Scientist: The target is ferredoxin from a Planctomycetota bacterium: MTNAPEPQPENVPGRFYVDTNCIDCGLCPNVAPNHFAENDAGTHTFVYAQPRTPGEEAECEEAAATCPTQSIRNDGAEMAQAG

The starting minibinder is: PPEELEKLAEEVAENAKDLTKETIRTWTEKLKRIVGEEHKLVRSFEKVSNYLLREADKTDDEDEKRELYKRLRRTLIVVLRKLGVKIPEEEEPS

Here is the predicted structure of the unmutated complex.
Amino acid sequence: MTNAPEPQPENVPGRFYVDTNCIDCGLCPNVAPNHFAENDAGTHTFVYAQPRTPGEEAECEEAAATCPTQSIRNDGAEMAQAG
Amino acid sequence: PPEELEKLAEEVAENAKDLTKETIRTWTEKLKRIVGEEHKLVRSFEKVSNYLLREADKTDDEDEKRELYKRLRRTLIVVLRKLGVKIPEEEEPS
Repeated sequence: MTNAPEPQPENVPGRFYVDTNCIDCGLCPNVAPNHFAENDAGTHTFVYAQPRTPGEEAECEEAAATCPTQSIRNDGAEMAQAG
Repeated sequence: PPEELEKLAEEVAENAKDLTKETIRTWTEKLKRIVGEEHKLVRSFEKVSNYLLREADKTDDEDEKRELYKRLRRTLIVVLRKLGVKIPEEEEPS
């Protein structure tokens, strides 16, 4: 029996993702708007574009650090593409 | 009004130590008054603040409380930057 939160389905593959603990506080699409968006129903956020530069990674890390439920995870396997 | 928001940002930047629940609540109320409580960033910060202050109330460990208040201060700084405020610096260019 696994209670680990799953990634939200809209996340594109990569290091960063929003999981099902998201309470839709709305902060991460305002902190890192080039990477996070709210779904159409307004129930959670997701990653629509993975960071590609260190500056973009820092923005996503800041969004994760400000997430109150720690729902922005950065342990997505396989950020894998050289980029 | 940009000047009031800049003053709040200066206050937040200057008060990195001895943070309390009341300090966070005071800053939250100022943000709501200056920007408007219907603004999406204000609503988002309020949700974050309510959650983290409740987490702080669950522990008797003063170091844990202070860390949660510091997270809230840092989050507020991020919010203020997104509202267009430069965070004040004590830097004096020569």

Colleague: All structures and binding outcomes here are computed, not measured.

Scientist: How would you characterise the impact of the binder edit V78R on the bound state?

Colleague: It is predicted to be greatly destabilised. V78, on binder helix 4, rests against the target's V31 and E62. Arginine might seem a good partner for that glutamate, but the variant has no reliable docking position, perhaps because the long, charged chain cannot fit. The starting design remains the parent sequence.

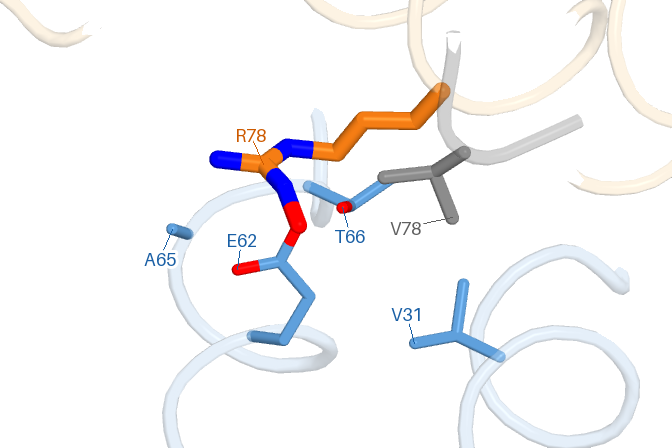
V78R is shown near target V31, E62, A65 and T66, with the old side chain gray, the new one orange and target residues blue. Throughout, dashed lines are the polar contacts of just the one model drawn; the text counts only contacts that most of the models share.

Scientist: Does L52R render the binder less effective at binding the target?

Colleague: Yes, less effective in the prediction. L52, on helix 3, touches target P68. Arginine keeps that contact and hydrogen-bonds to the backbone of target C67, but binder R71 loses its own bond there. The two arginines may compete for one site.

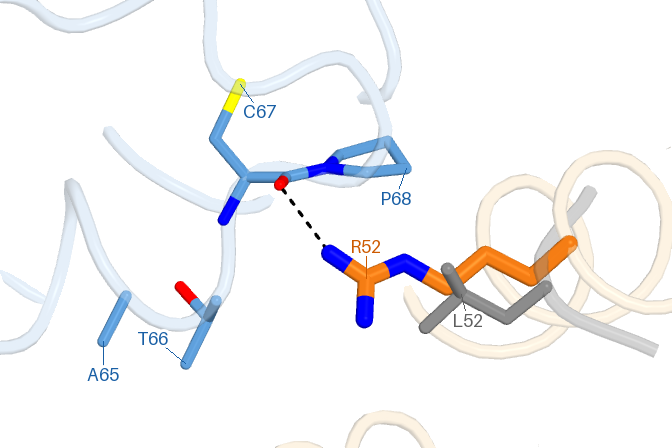
L52R is shown with target A65, T66, C67 and P68.

Scientist: Does the Y51F variant outperform the parent sequence at binding?

Colleague: No, they are predicted to perform alike, so tyrosine stays. Both rings lie against target P68 and T69 from helix 3. Phenylalanine also reaches target I23, and binder R71 picks up target Q70, without benefit. The hydroxyl appears dispensable.

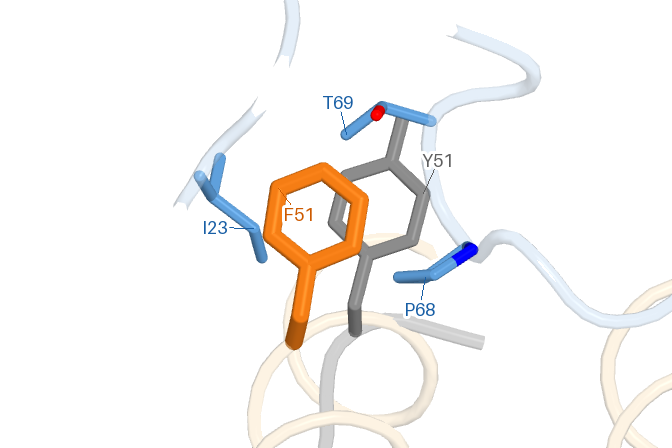
Y51F is shown with target I23, P68 and T69.

Scientist: Identify the impact of T75L on binding strength.

Colleague: Predicted strength falls sharply. T75, on helix 4, sits against target T66, and with leucine the binder cannot be placed with confidence. The longer side chain may crowd a close fit.

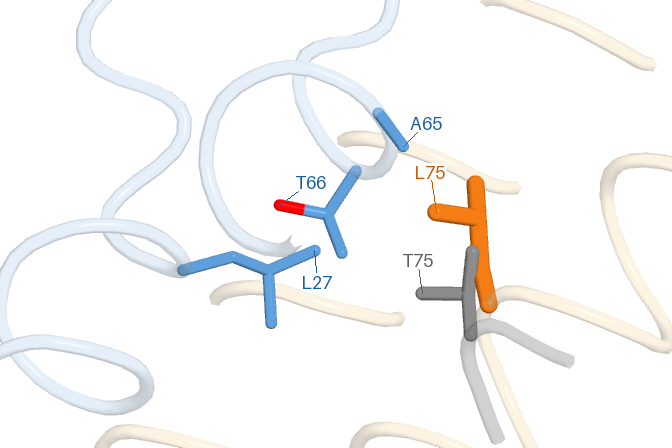
T75L is shown with target L27, A65 and T66.

Scientist: What is the net effect of K47D on binding?

Colleague: No net effect is predicted, and the edit is not kept. K47, on helix 3, touches target C25 and hydrogen-bonds to the backbone of target D24. Aspartate retains only the C25 contact, suggesting that neither the bond nor the positive charge matters much.

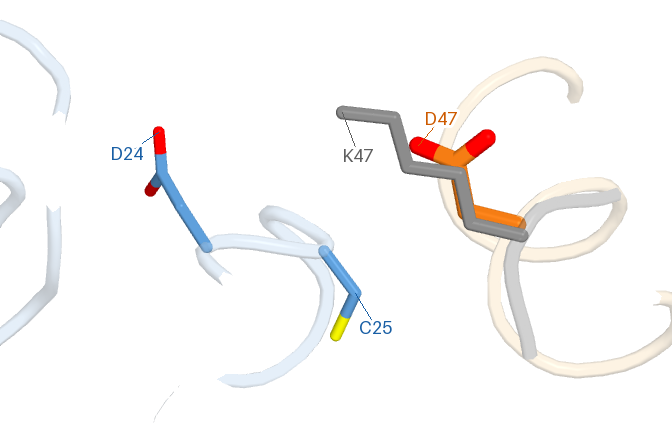
K47D is shown with target D24 and C25.

Scientist: How does P88S affect the bound state?

Colleague: The modelled bound state is about as stable as before. Position 88 lies in a binder loop, where neither residue makes lasting contact with the target, which probably explains the indifference. Proline stays.

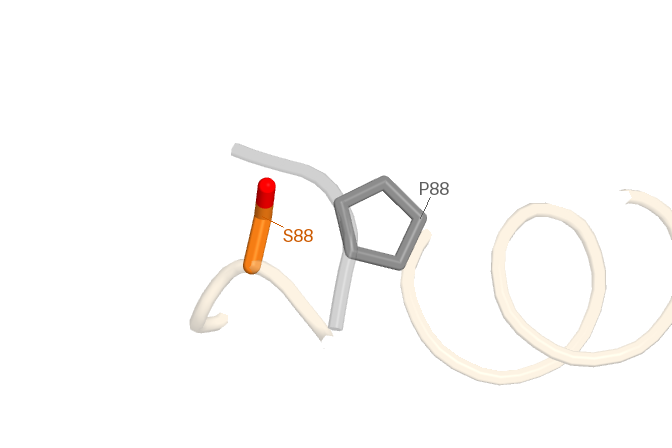
P88S is shown with the old binder overlaid on the new pose and no target residue close enough to draw.

Scientist: Does K82F make the binder less effective?

Colleague: Yes, predicted binding is weaker. K82, on helix 4, touches target N30 and V31 and hydrogen-bonds to the V31 backbone. Phenylalanine touches both, but its ring cannot donate that bond. Binder V78 also loses target V31 and E62, and binder S44 loses target G26, so the ring may disturb the wider fit.

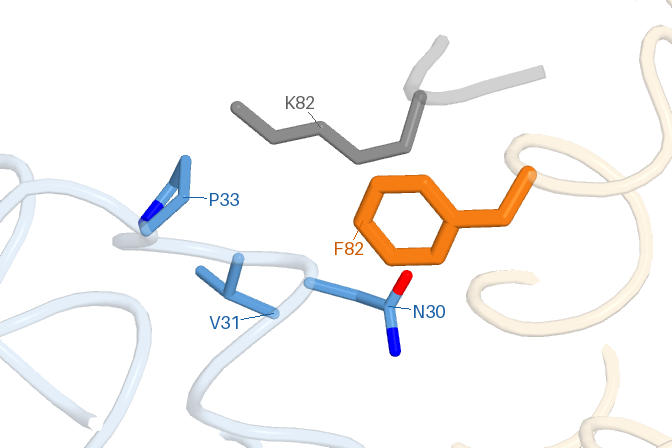
K82F is shown with target N30, V31 and P33.

Scientist: Does Y51L outperform the parent sequence?

Colleague: No, it is predicted to underperform badly. The ring against target P68 and T69 is gone, and no dependable complex emerges. Since phenylalanine is tolerated, the position seems to need a flat aromatic face, a common partner for proline, more than hydrophobicity alone.

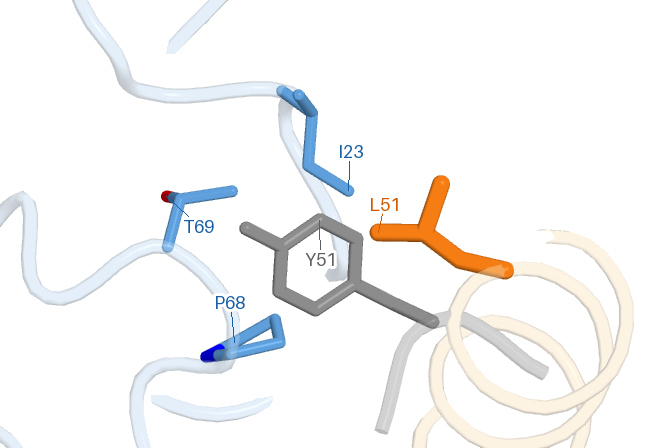
Y51L is shown with target I23, P68 and T69.

Scientist: What does T75R do to binding strength?

Colleague: Computed strength drops steeply. Threonine meets target T66, whereas arginine leaves the binder's placement uncertain. As with leucine, length may be the problem, here with the added cost of burying a charge.

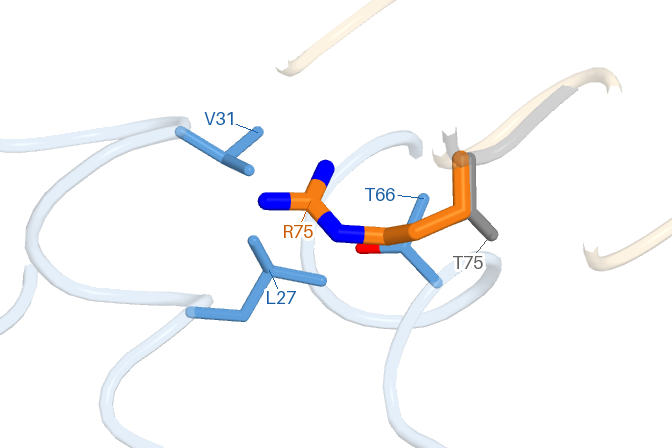
T75R is overlaid on the parent's pose, with target L27, V31 and T66.

Scientist: What is the net effect of altering the parent sequence to give K40Y?

Colleague: A large net loss in predicted binding. K40, on helix 3, only grazes target N30, yet the tyrosine variant has no trustworthy bound arrangement. That faint contact does not explain so large a loss.

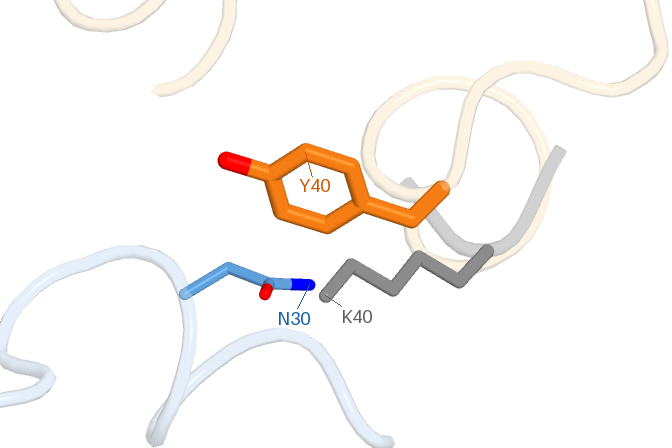
K40Y is shown with target N30.

Scientist: How would you characterise the bound state with L52G?

Colleague: Its predicted stability is essentially unaltered, and leucine stays. Glycine gives up the contact with target P68 at no evident cost. That suggests arginine's penalty here comes from what it introduces, rather than from losing leucine.

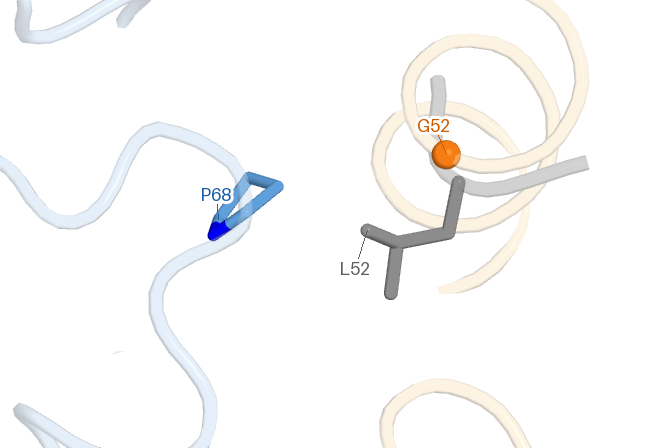
L52G is shown with target P68.

Scientist: Does V78Y render the binder less effective?

Colleague: Yes, it is expected to bind less well. Valine's fit against target V31 and E62 gives way to an uncertain placement. The loss is smaller than with arginine, but both results suggest limited room.

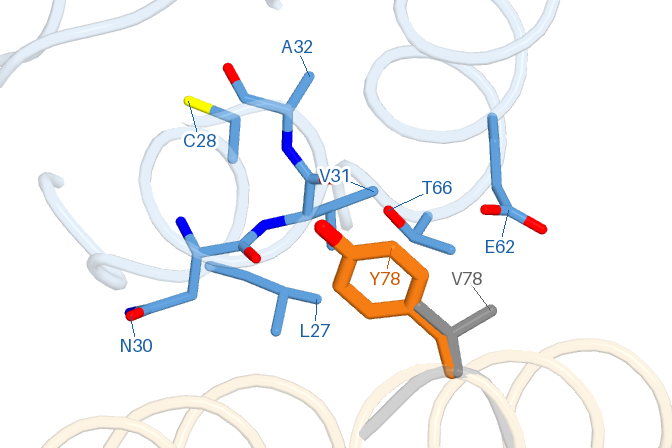
V78Y is overlaid on the parent's pose, with target residues including L27, V31, E62 and T66.

Scientist: Does L52I outperform the parent sequence at binding?

Colleague: No, it underperforms in the prediction. Isoleucine only brushes target P68, and binder R71 loses its bond to the target's C67 backbone while gaining contact with Q70. Both harmful edits at 52 cost that bond and glycine does not, so disturbing R71 is a plausible cause.

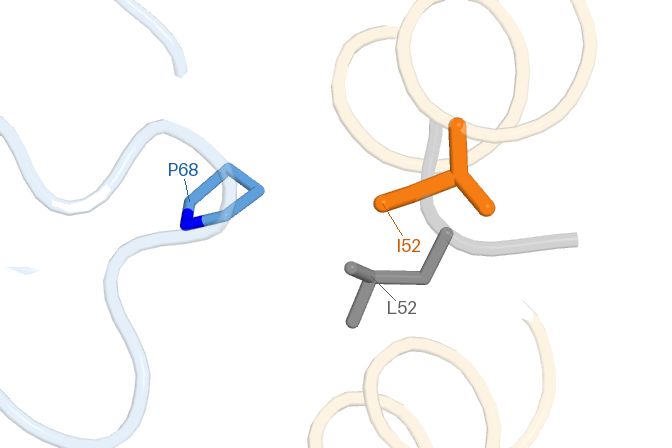
L52I is shown with target P68.

Scientist: Identify the impact of T75I on binding strength.

Colleague: Predicted strength is about the same, so threonine stays. Isoleucine preserves the contact with target T66. Like threonine, and unlike leucine or arginine, it branches at the beta carbon, so shape seems to matter more than the hydroxyl.

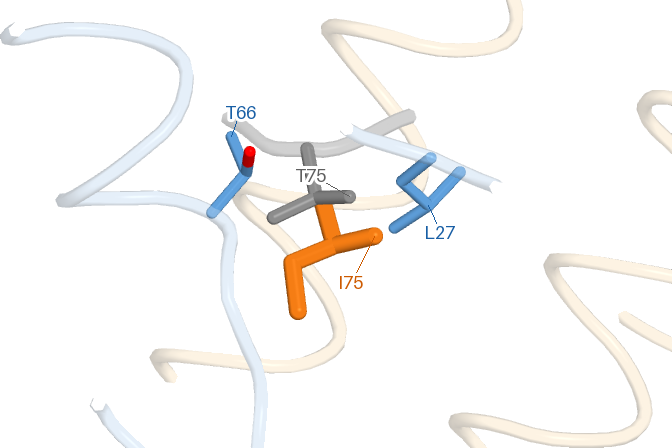
T75I is shown with target L27 and T66.

Scientist: What is the net effect of R74Y?

Colleague: A net gain in predicted binding. R74, on helix 4, has no persistent target contact, while tyrosine settles against target T66. Its ring probably covers surface that the flexible arginine leaves exposed. R74Y joins the parent sequence.

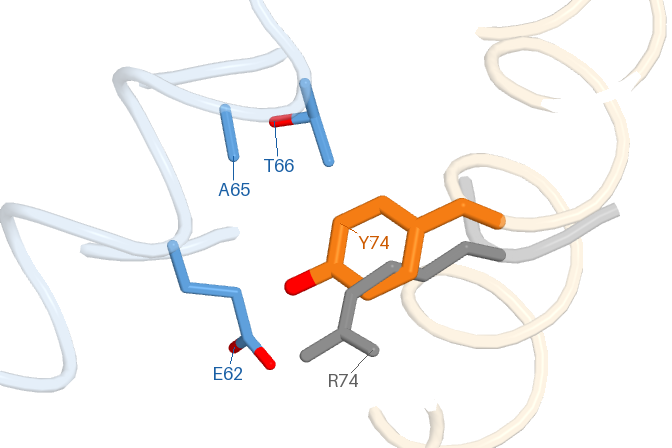
R74Y is shown with target E62, A65 and T66.

Scientist: How does K47R affect the bound state of this new parent sequence?

Colleague: Its computed stability hardly changes, and lysine stays. In this background, either residue simply touches target C25. Binder S44 loses hydrogen bonds to the backbone of target C25 and G26, apparently at little cost.

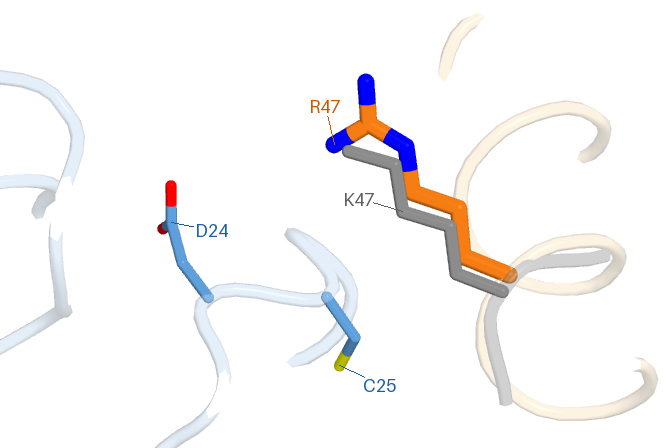
K47R is shown with target D24 and C25.

Scientist: Does L41F render the binder less effective?

Colleague: No, it is predicted to be more effective. Both residues lean on target N30 from helix 3. With phenylalanine, the backbone of binder K40 gains a hydrogen bond to N30 and binder K82 forms a salt bridge with target E62, although S44 loses its bonds to target C25 and G26. The larger ring may reseat the binder favourably. L41F is carried forward with R74Y.

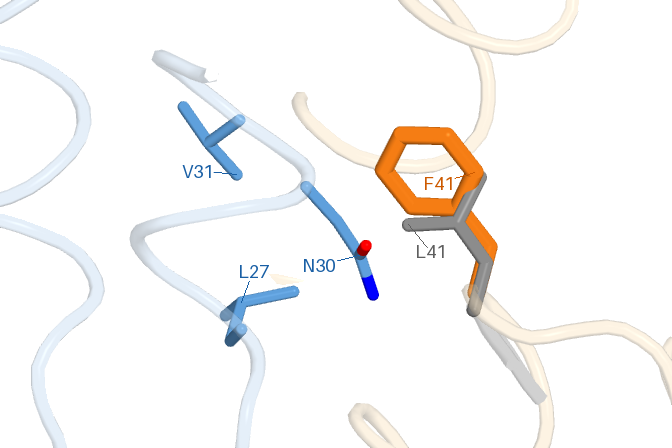
L41F is shown with target L27, N30 and V31.

Scientist: Does K40S outperform that parent sequence?

Colleague: No, their predicted binding is alike, so lysine remains. Serine keeps the backbone hydrogen bond to target N30 and replaces lysine's packing there with a side-chain hydrogen bond, seemingly an even trade.

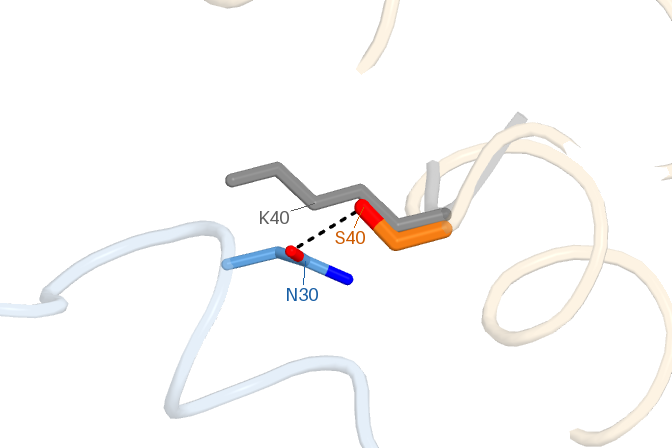
K40S is shown with target N30.

Scientist: What does Y74L do to binding strength?

Colleague: Predicted strength decreases, so tyrosine is retained. In the parent sequence, Y74 now covers target A65 and T66, while leucine holds no stable contact. The ring's reach and breadth probably supply the benefit.

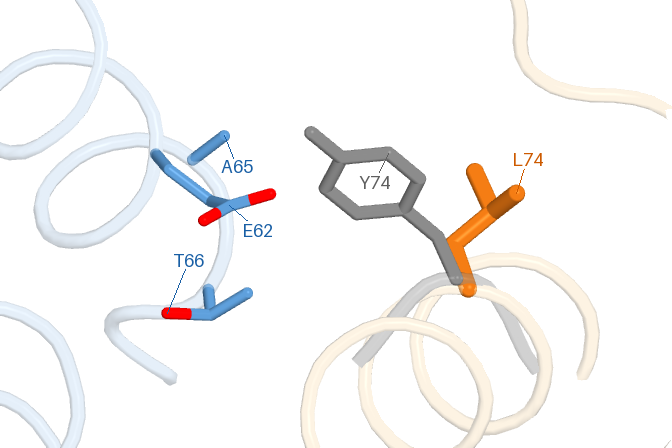
Y74L is shown with target E62, A65 and T66.

Scientist: Which design is best overall?

Colleague: The L41F/R74Y variant, predicted to bind far better than the start, with a confidently modelled interface: PPEELEKLAEEVAENAKDLTKETIRTWTEKLKRIVGEEHKFVRSFEKVSNYLLREADKTDDEDEKRELYKRLRYTLIVVLRKLGVKIPEEEEPS

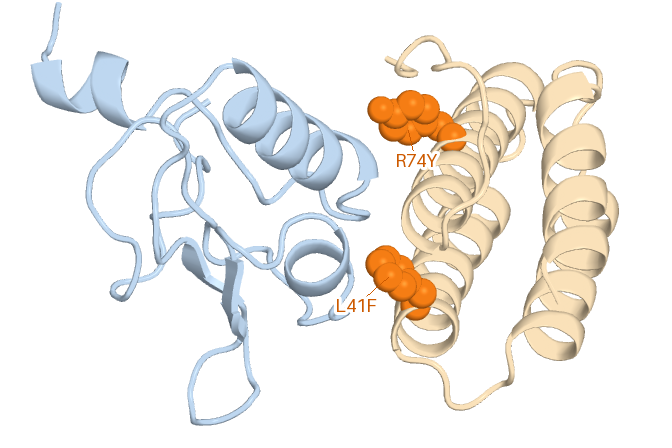
The final complex is shown with the target pale blue, the binder pale orange and the L41F/R74Y side chains as orange spheres.

Scientist: What does this target want from a binder?

Colleague: The predictions favour aromatic rings at particular places along binder helices 3 and 4: phenylalanine at 41 against target N30, tyrosine or phenylalanine at 51 against target I23, P68 and T69, and tyrosine at 74 over target A65 and T66. Leucine does worse at each. They also favour beta-branched residues where the fit appears tight: threonine or isoleucine at 75 against target T66, and valine at 78 against target V31, E62 and T66.

Polar contacts complete the modelled interface. Binder K82 bonds to the target's V31 backbone and pairs with its E59 and E62. Binder R81 also pairs with E62, and binder R71 bonds to the target backbone at C67 and P68, though neither arginine is tested by an edit.

The predictions argue against long or bulky replacements at 75 and 78, tyrosine at 40, phenylalanine at 82, and edits at 52 that disturb R71. Positions 47 and 88 tolerate the edits tried but gain nothing from them.